# An antibody Fv against a WbuC family cupin protein

The surface covered by this antibody is a patch of strands and connecting loops, with hydrophobic, aromatic and charged side chains close together. It belongs to the target, a WbuC family cupin fold metalloprotein from Prevotella denticola, of which the sequence shown may be a single domain.

Target: MNPCQSLLNVLESGTIVPIHRHTHTAETYILLRGKFRMFFYNDNKDIAEEEVLDVNEGNYGTHIPIGVWHSMEVRGTLLFSK

Starting Fv: VH: QVQLVQSGAEVKKPGSSVKVSCKASGGTLYVYSISWVRQAPGQGLEWMGWIRRFDGSTNYAQKFQGRVIITADESSNTAYMELNSLKSEDTAVYYCAKEGFPQGPNGRRRRTDALGIWGQGTMVTVSS VL: DIVLTQTPLSLPVSLGDQASISCRSSQSLLDSDGDNMLHWYLQKPGQSPKLLIYKASNRFSGVPDRFSGSGSGTDFTLKISRVEAEDLGVYFCSQNLDRYQYTFGAGTKLELK

A model of the two together, with the target as the first chain:
């Protein structure tokens, strides 16, 4: 009997993830330590919004809907699941 | 918040070039457009151009087209403005600036489309 | 080319006065999203410009509520309800309707009588 398998991925401090999108998946990010900056772009790839996660301020998670352009700067340890 | 720190004052001869740096601290410049604005002594503000960091696209004011080169170095988190063929009328304070992103509803910071963060300025004096 | 005309160029005041500064554009600054792409900056002597108002009427972070912006299309106004010493300096309006290029007005100097 196999349990439902959920795979977590890890991004380490110093990771810069360039602008991209996922057309078929959404993503959830959970910050374990440090800081994490998420950047959201409009369809012209102009930055429109940013979100800062910081465990010292109680901000631990964020969610990216399917098809949304985004990029990231990791200054901590980040888990994510698709 | 991101802070912008510029290189120090320069004295240049006519016909030479100057390259002013603008280093960010407290965050990456990668996602932002960086503008350069100058101000001659006793005069108003004059936009020179900008660079969109992640793809390197640039836009220059027509007055400076052919004389200004705006670049960026992701590894050093620094933008540069180079002005060539300097003349005495290029004597000015040169500023770098980025868009403001004030705290908005739902905890996110939204783009203002305006220059919210400015460097301290770099005086460039062109004299013989 | 879009030309911004500020009036007055010099505005002498006493502390506590109400002040009003006008910016007129040669073209409408209303973009396709319904935003007026007109911004206001204050530059104090020896300092960098600081953003006060963006998109005609929105106060930037840390800007006191005695500053207000109004107007649409071609005519815009910055008002200061009670001038304080820290408000003295030069006020610039600016536009970037195409989101690529900026222009600035010539400035309005707010100074003591």
């Amino acid at each position: 009997m196999n349990p439902c398998q959920s795979l977590l991925n890890v991004l380490e401090s110093g990771t810069i993830v360039p602008i991209h999108r996922h057309t078929h998946t959404a993503e959830t990010y959970i910050l374990l330590r440090g800081k994490f900056r998420m950047f959201f772009y409009n369809d012209n790839k102009d930055i429109a919004e940013e979100e800062v996660l910081d465990v010292n301020e109680g901000n631990y998670g964020t969610h990216i809907p399917i098809g949304v352009w985004h990029s990231m700067e990791v200054r901590g340890t980040l888990l994510f699941s698709k | 918040q991101v802070q912008l720190v510029q290189s120090g004052a320069e004295v240049k001869k006519p016909g030479s070039s100057v390259k002013v740096s603008c280093k960010a601290s407290g965050g990456t410049l990668y996602v932002y457009s960086i503008s350069w604005v100058r101000q001659a002594p006793g005069q108003g503000l004059e936009w020179m151009g900008w660079i969109r960091r992640f793809d390197g696209s640039t836009n220059y004011a027509q007055k400076f087209q052919g004389r200004v080169i705006i670049t960026a170095d992701e590894s050093s988190n620094t933008a540069y403005m180079e002005l060539n063929s300097l003349k005495s009328e290029d004597t000015a304070v040169y500023y770098c600036a980025k868009e403001g992103f004030p705290q908005g509803p739902n905890g996110r910071r939204r783009r203002t489309d305006a220059l919210g963060i400015w460097g301290q300025g770099t005086m460039v004096t062109v004299s013989s | 080319d879009i030309v911004l005309t500020q009036t007055p160029l010099s505005l002498p005041v006493s502390l506590g006065d109400q002040a009003s500064i006008s910016c007129r554009s040669s073209q409408s600054l209303l973009d396709s999203d319904g935003d007026n792409m007109l911004h206001w900056y204050l530059q104090k002597p020896g300092q960098s410009p600081k953003l006060l108002i963006y998109k005609a009427s929105n106060r930037f972070s840390g800007v006191p509520d005695r500053f207000s912006g109004s107007g649409s299309g071609t005519d815009f106004t910055l008002k200061i309800s009670r001038v304080e010493a820290e408000d003295l300096g030069v006020y610039f309006c600016s536009q970037n309707l195409d989101r690529y290029q900026y222009t600035f007005g010539a400035g309005t100097k707010l100074e003591l009588k």

Every structure here is computed, and every gain, loss or tie is an estimate rather than a measurement. Numbering runs sequentially along each chain and follows no antibody scheme. Antibody residues are marked VH or VL. Each candidate is made from, and compared with, the working design, meaning the best one so far.

## The VH binding loops

The starting Fv has no reliable position on the target, so none of its residues can be assigned a partner. The first candidate combines VH T28K and V31M in CDR-H1 with VH R108Y in CDR-H3. It is predicted to be deleterious. Its placement is also uncertain, leaving no contacts to explain the result.

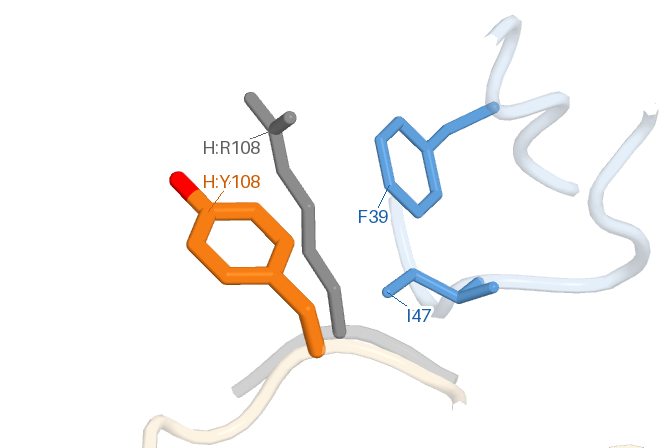
VH R108Y near target F39 and I47, with the designs superimposed, the old side chain gray, the new one orange and target residues blue. Dashes in these pictures mark polar contacts in a single prediction; the text follows the consensus of the predictions, so the two can differ.

VH F101E and R109Y replace an aromatic ring with an acid and a positive charge with a ring, at two CDR-H3 positions with no known partners. The pair comes out behind in the prediction. No clear binding mode emerges, and neither mutation can be singled out.

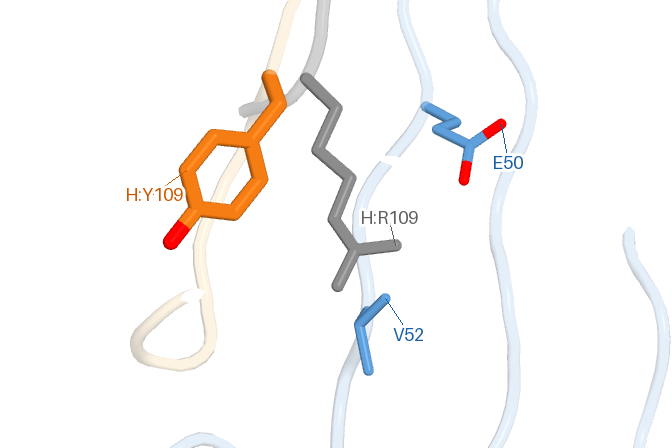
VH R109Y with target E50 and V52.

In CDR-H1, VH G26D adds a negative charge and VH Y30M swaps a ring for a flexible chain, again without earlier contacts to compare. The combination is predicted to be neutral. VH D26 forms a salt bridge with target R37, while VH M30 finds no lasting partner. The charge pairing is chemically sensible, but the candidate offers no overall gain and is not kept.

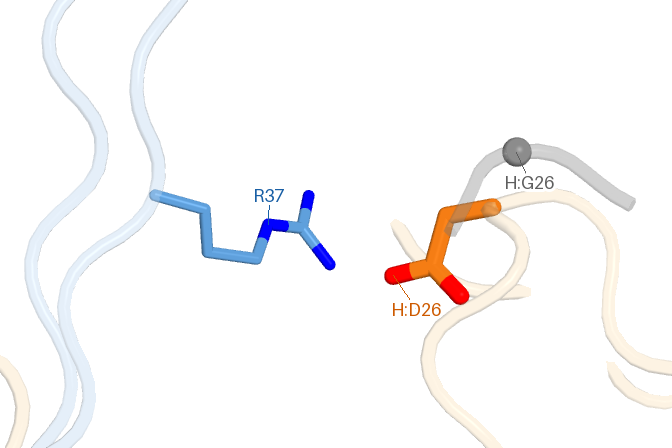
VH G26D with target R37.

The next candidate changes three unplaced residues through VH V31L, Y32K and R110V, removing a positive charge from CDR-H3 and adding one to CDR-H1. The prediction puts it behind the working design. With its orientation unresolved, the cause is unclear.

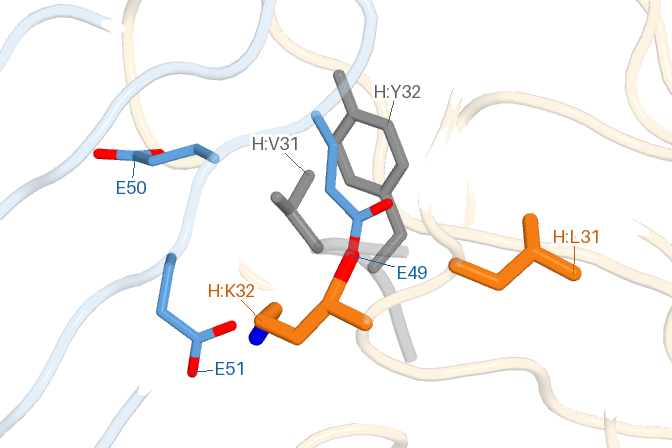
VH Y32K and V31L near target E49, E50 and E51, with the designs superimposed.

VH Y30F removes a hydroxyl, VH R108Y trades a charge for a ring, and VH R110K keeps a charge on a different side chain. None of the original residues has a defined contact. Together the mutations are predicted to be deleterious, and the complex remains too uncertain to interpret.

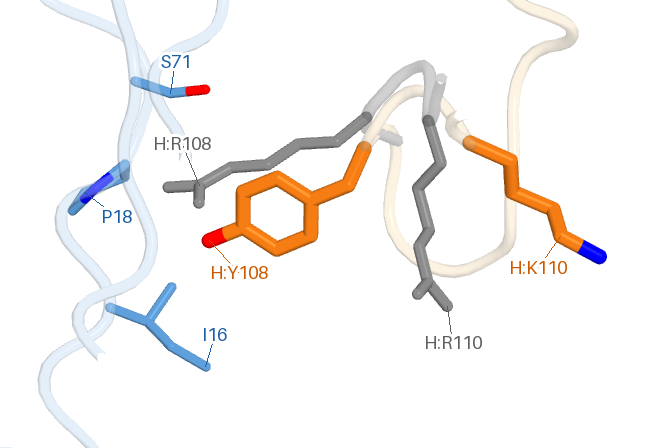
VH R108Y and R110K near target I16, P18 and S71, with the designs superimposed.

VH F54D puts an acid in CDR-H2, accompanied by VH R109Y, both at sites whose partners are undetermined. This candidate comes out behind in the prediction. The Fv becomes less positive, which might suit an acidic surface poorly, but there is no dependable structure to support that idea.

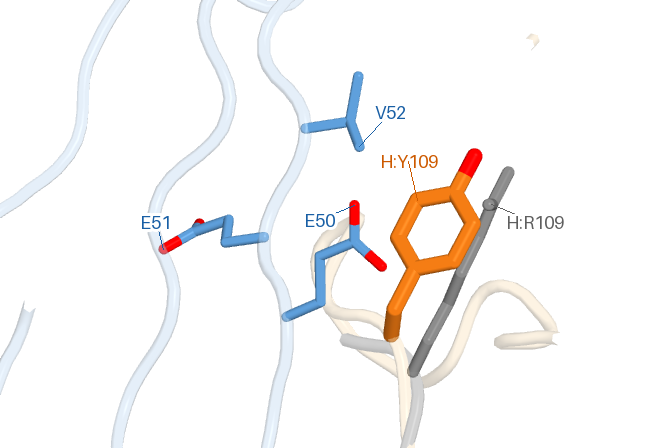
VH R109Y with target E50, E51 and V52.

VH R108Y is now tested alone, replacing an arginine that has no established contact. It is predicted to be deleterious. Although the model gives no structural explanation, this comparison does isolate the mutation: arginine is preferred to tyrosine here in the starting Fv.

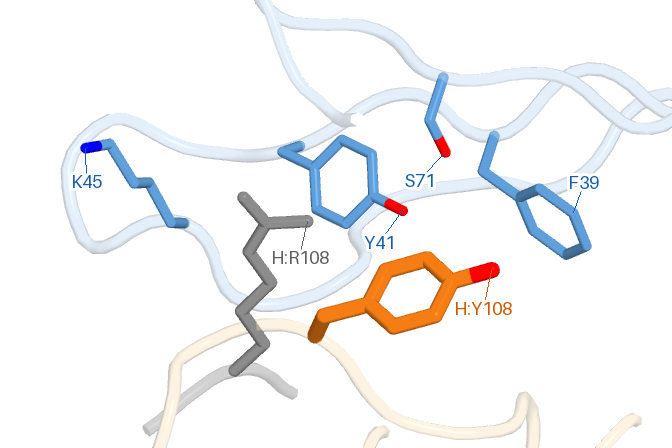
VH R108Y near target F39, Y41, K45 and S71, with the designs superimposed.

## CDR-H2, CDR-H1 and the surface around target Y41

VH F54H in CDR-H2 is paired with VH P105Y in CDR-H3, where neither old residue has an assignable partner. The pair is predicted to be beneficial and becomes the working design, now with a defined position on the target. VH H54 lies against target I19 and Y41 and meets target K45, hydrogen bonding to its backbone. VH Y105 makes no persistent contact.

Histidine keeps a flat ring for packing and adds hydrogen-bonding nitrogens, which plausibly suits this partly polar site. However, losing the proline could also reshape CDR-H3, so the credit stays with the pair.

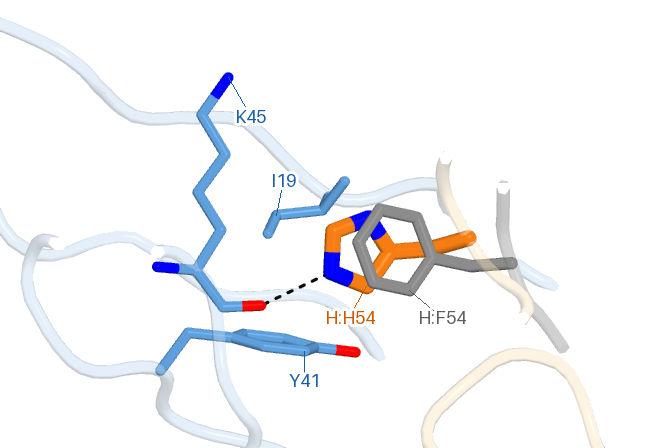
VH F54H with target I19, Y41 and K45.

The next candidate carries VH G27Y, Y30I and R109Q. Beforehand, VH G27 grazes target E73, and VH Y30 rests on target I16 and P18 while hydrogen bonding to the backbone of target I19. VH R109 lies against target E50, joined by a salt bridge and a hydrogen bond between their backbones.

The set is predicted to be strongly deleterious, and the Fv no longer has a reliable placement. Isoleucine lacks the tyrosine's hydroxyl and glutamine lacks the arginine's charge, so two separate anchors may be weakened at once.

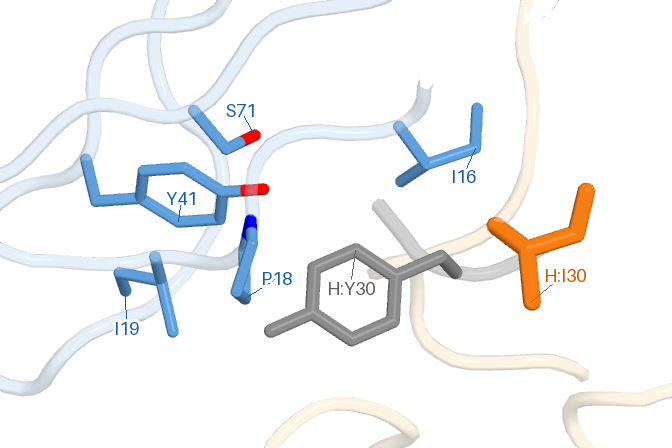
VH Y30I near target I16, P18, I19, Y41 and S71, with the designs superimposed.

VH V31P alters a CDR-H1 residue that sits against target F39 and Y41. It comes out ahead in the prediction and is carried forward. The proline keeps both aromatic partners and also reaches target I47. Elsewhere, VH T28 gains contact with target F39, VH Y30 with target S71, and VH R52 hydrogen bonds to the backbone of target K45. Proline's compact ring suits a hydrophobic patch, and its restricted backbone may hold the loop in a shape that fits.

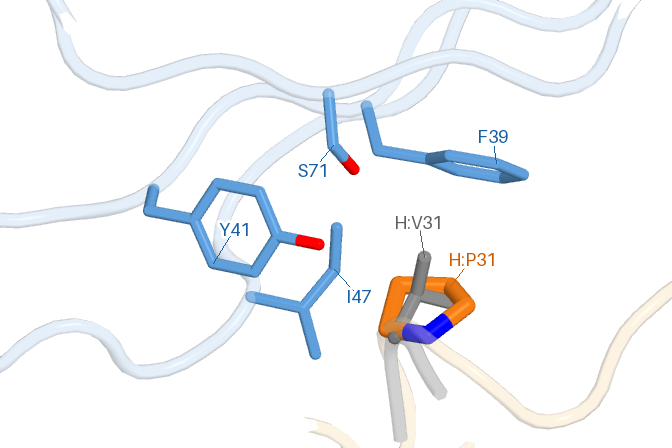
VH V31P with target F39, Y41, I47 and S71.

## CDR-H3, the acidic strand and the neighboring patch

VH P102V and G104I in CDR-H3 come with VL Q101I in CDR-L3. None of the replaced residues touches the target consistently. The three together are predicted to be beneficial and join the working design. VH I104 only brushes target E49, while VH V102 and VL I101 have no steady partners.

Other contacts shift more. VH R108 forms a salt bridge with target E49, giving up its packing there and a hydrogen bond to the backbone of target H63. VH N106 gains a hydrogen bond to target N59, and the VH G26 backbone gains one to target R37. The benefit is probably indirect, through loop shape, and cannot be assigned to any one mutation.

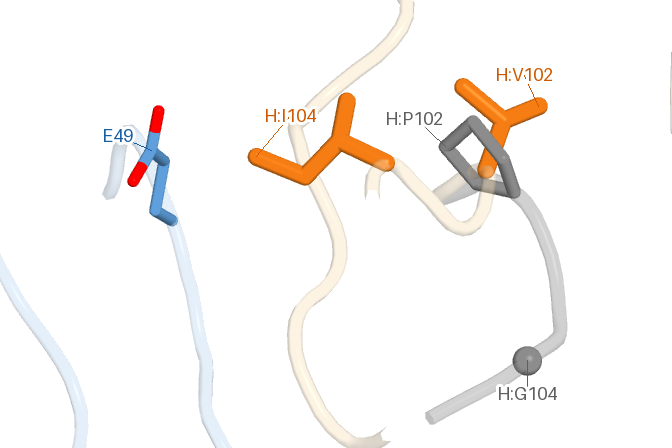
VH G104I and P102V with target E49, with the designs superimposed.

VH Y30I, P31L and Y32F change consecutive CDR-H1 residues. VH Y30 contacts target I16, P18, S71 and the I19 backbone, VH P31 covers target F39, Y41 and I47, and VH Y32 hydrogen bonds to target E50. The candidate falls far behind in the prediction. VH I30 and F32 lose steady contact, VH L31 loses target Y41, and VH T28 leaves target I16 and F39. Removing both hydroxyls and the proline's constraint probably unsettles the loop, though their shares cannot be separated.

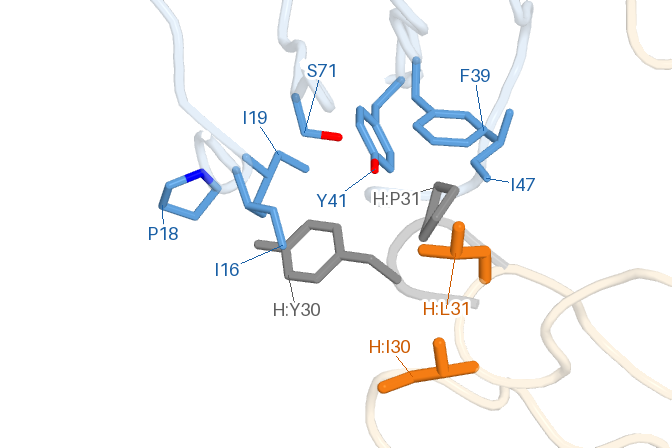
VH P31L and Y30I with target I16, P18, I19, F39, Y41, I47 and S71.

VH R109I replaces the arginine that meets target E50 through packing, backbone pairing and a salt bridge. It is predicted to be deleterious. Isoleucine retains the packing and the backbone hydrogen bond but cannot form the salt bridge. Some CDR-H1 contacts also rearrange, yet the simplest inference is that the positive charge matters here.

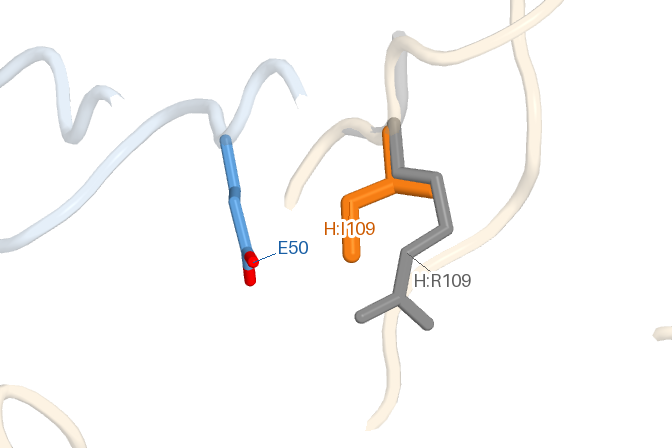
VH R109I with target E50.

VH Y30F removes the hydroxyl from the tyrosine beside target I16, P18 and I19. With it comes VH G107P, at a glycine whose backbone hydrogen bonds to that of target V52. The prediction places this pair behind. VH F30 makes only a glancing contact with target Y41, and VH P107 rests against target E51, L53 and N59 without the backbone bond. Proline has no amide hydrogen to donate, so both mutations may sacrifice hydrogen bonds that the new packing does not repay.

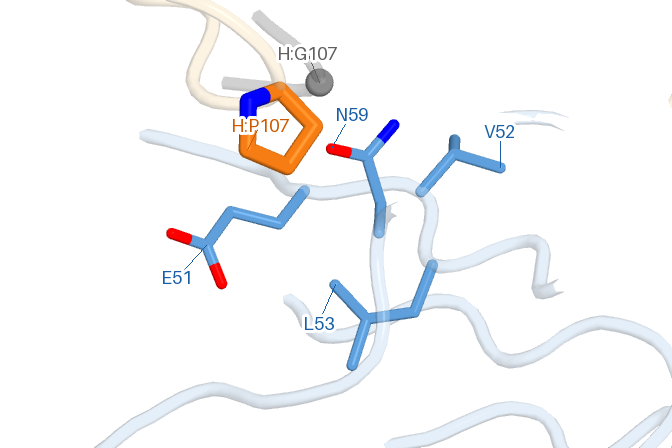
VH G107P with target E51, V52, L53 and N59.

VH R109Y and R110N replace arginines that lie against, and form salt bridges with, target E50 and E49 respectively. The result is predicted to be deleterious. VH Y109 keeps the backbone bond and packing with target E50 and adds target V52, while VH N110 scarcely reaches target A48 and E49. Both salt bridges disappear, suggesting that extra bulk is a poor substitute for charge along this strand.

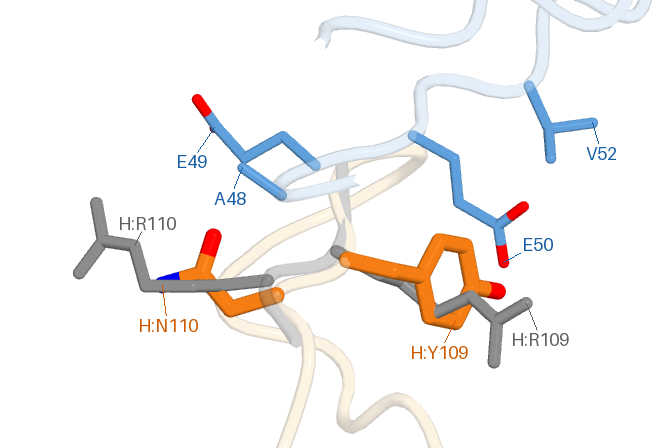
VH R109Y and R110N with target A48, E49, E50 and V52.

VH F101N puts a small polar side chain in place of a ring that lies on target I47 and E50. It is predicted to be strongly deleterious. The asparagine loses target I47 and keeps only marginal contact with target E50. In CDR-H1, VH T28 trades packing on target I16 and F39 for hydrogen bonds to target R37 and E73. The ring probably both covers hydrophobic surface and helps set the angle of the Fv.

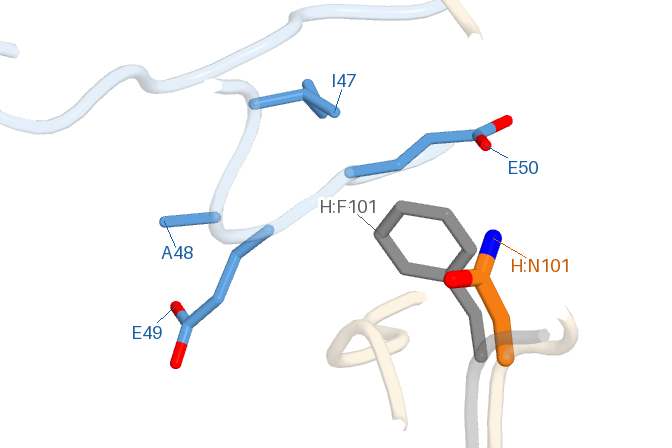
VH F101N with target I47, A48, E49 and E50.

VH Y30M, this time alone, replaces the tyrosine that contacts target I16, P18 and S71 and hydrogen bonds to the I19 backbone. It comes out behind in the prediction. Methionine finds no stable partner, and VH T28 loses target I16, F39 and E73. Isoleucine and phenylalanine also lose the tyrosine's contacts, suggesting that ring and hydroxyl work together. The earlier tie involving VH Y30M included a second mutation and was judged against an Fv with no settled position.

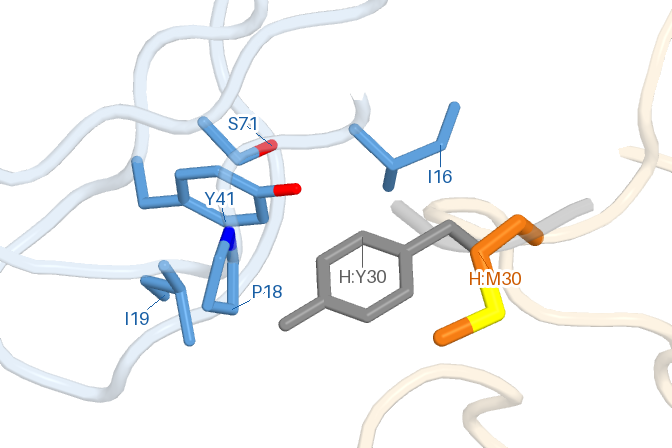
VH Y30M with target I16, P18, I19, Y41 and S71.

## The whole interface

The best design carries VH V31P, F54H, P102V, G104I and P105Y, plus VL Q101I. It comes out far ahead of the starting Fv in the prediction, with moderate confidence in the modelled interface.

Final Fv: VH: QVQLVQSGAEVKKPGSSVKVSCKASGGTLYPYSISWVRQAPGQGLEWMGWIRRHDGSTNYAQKFQGRVIITADESSNTAYMELNSLKSEDTAVYYCAKEGFVQIYNGRRRRTDALGIWGQGTMVTVSS VL: DIVLTQTPLSLPVSLGDQASISCRSSQSLLDSDGDNMLHWYLQKPGQSPKLLIYKASNRFSGVPDRFSGSGSGTDFTLKISRVEAEDLGVYFCSQNLDRYIYTFGAGTKLELK

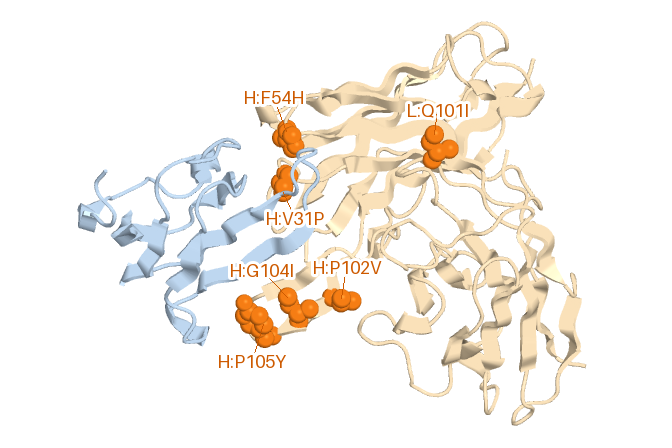
The final complex, with the target pale blue, the Fv pale orange and side chains that differ from the start as orange spheres.

Along the target's acidic strand, the predictions favor positive side chains combined with backbone pairing. VH R108, R109 and R110 form salt bridges across target E49, E50 and E51, while the backbones of VH G107, R109 and R111 pair with target V52, E50 and A48. In the adjoining loop, target D46 takes a salt bridge from VH R52 and a hydrogen bond from VL Y100, although neither is tested by mutation.

On the hydrophobic patch, the predictions favor rings: VH F101 over target I47, VH P31 against target F39 and Y41, and VH Y30 on target I16 and P18. Rings that can also hydrogen bond suit the polar groups nearby, with VH Y30 reaching the target I19 backbone, VH H54 the target K45 backbone and VH Y32 target E50.

The predictions argue against removing the CDR-H3 charges, putting a small polar residue at VH 101 or replacing the tyrosine at VH 30. More tentatively, they also disfavor proline at VH 107, where the backbone needs to stay free to pair with the target.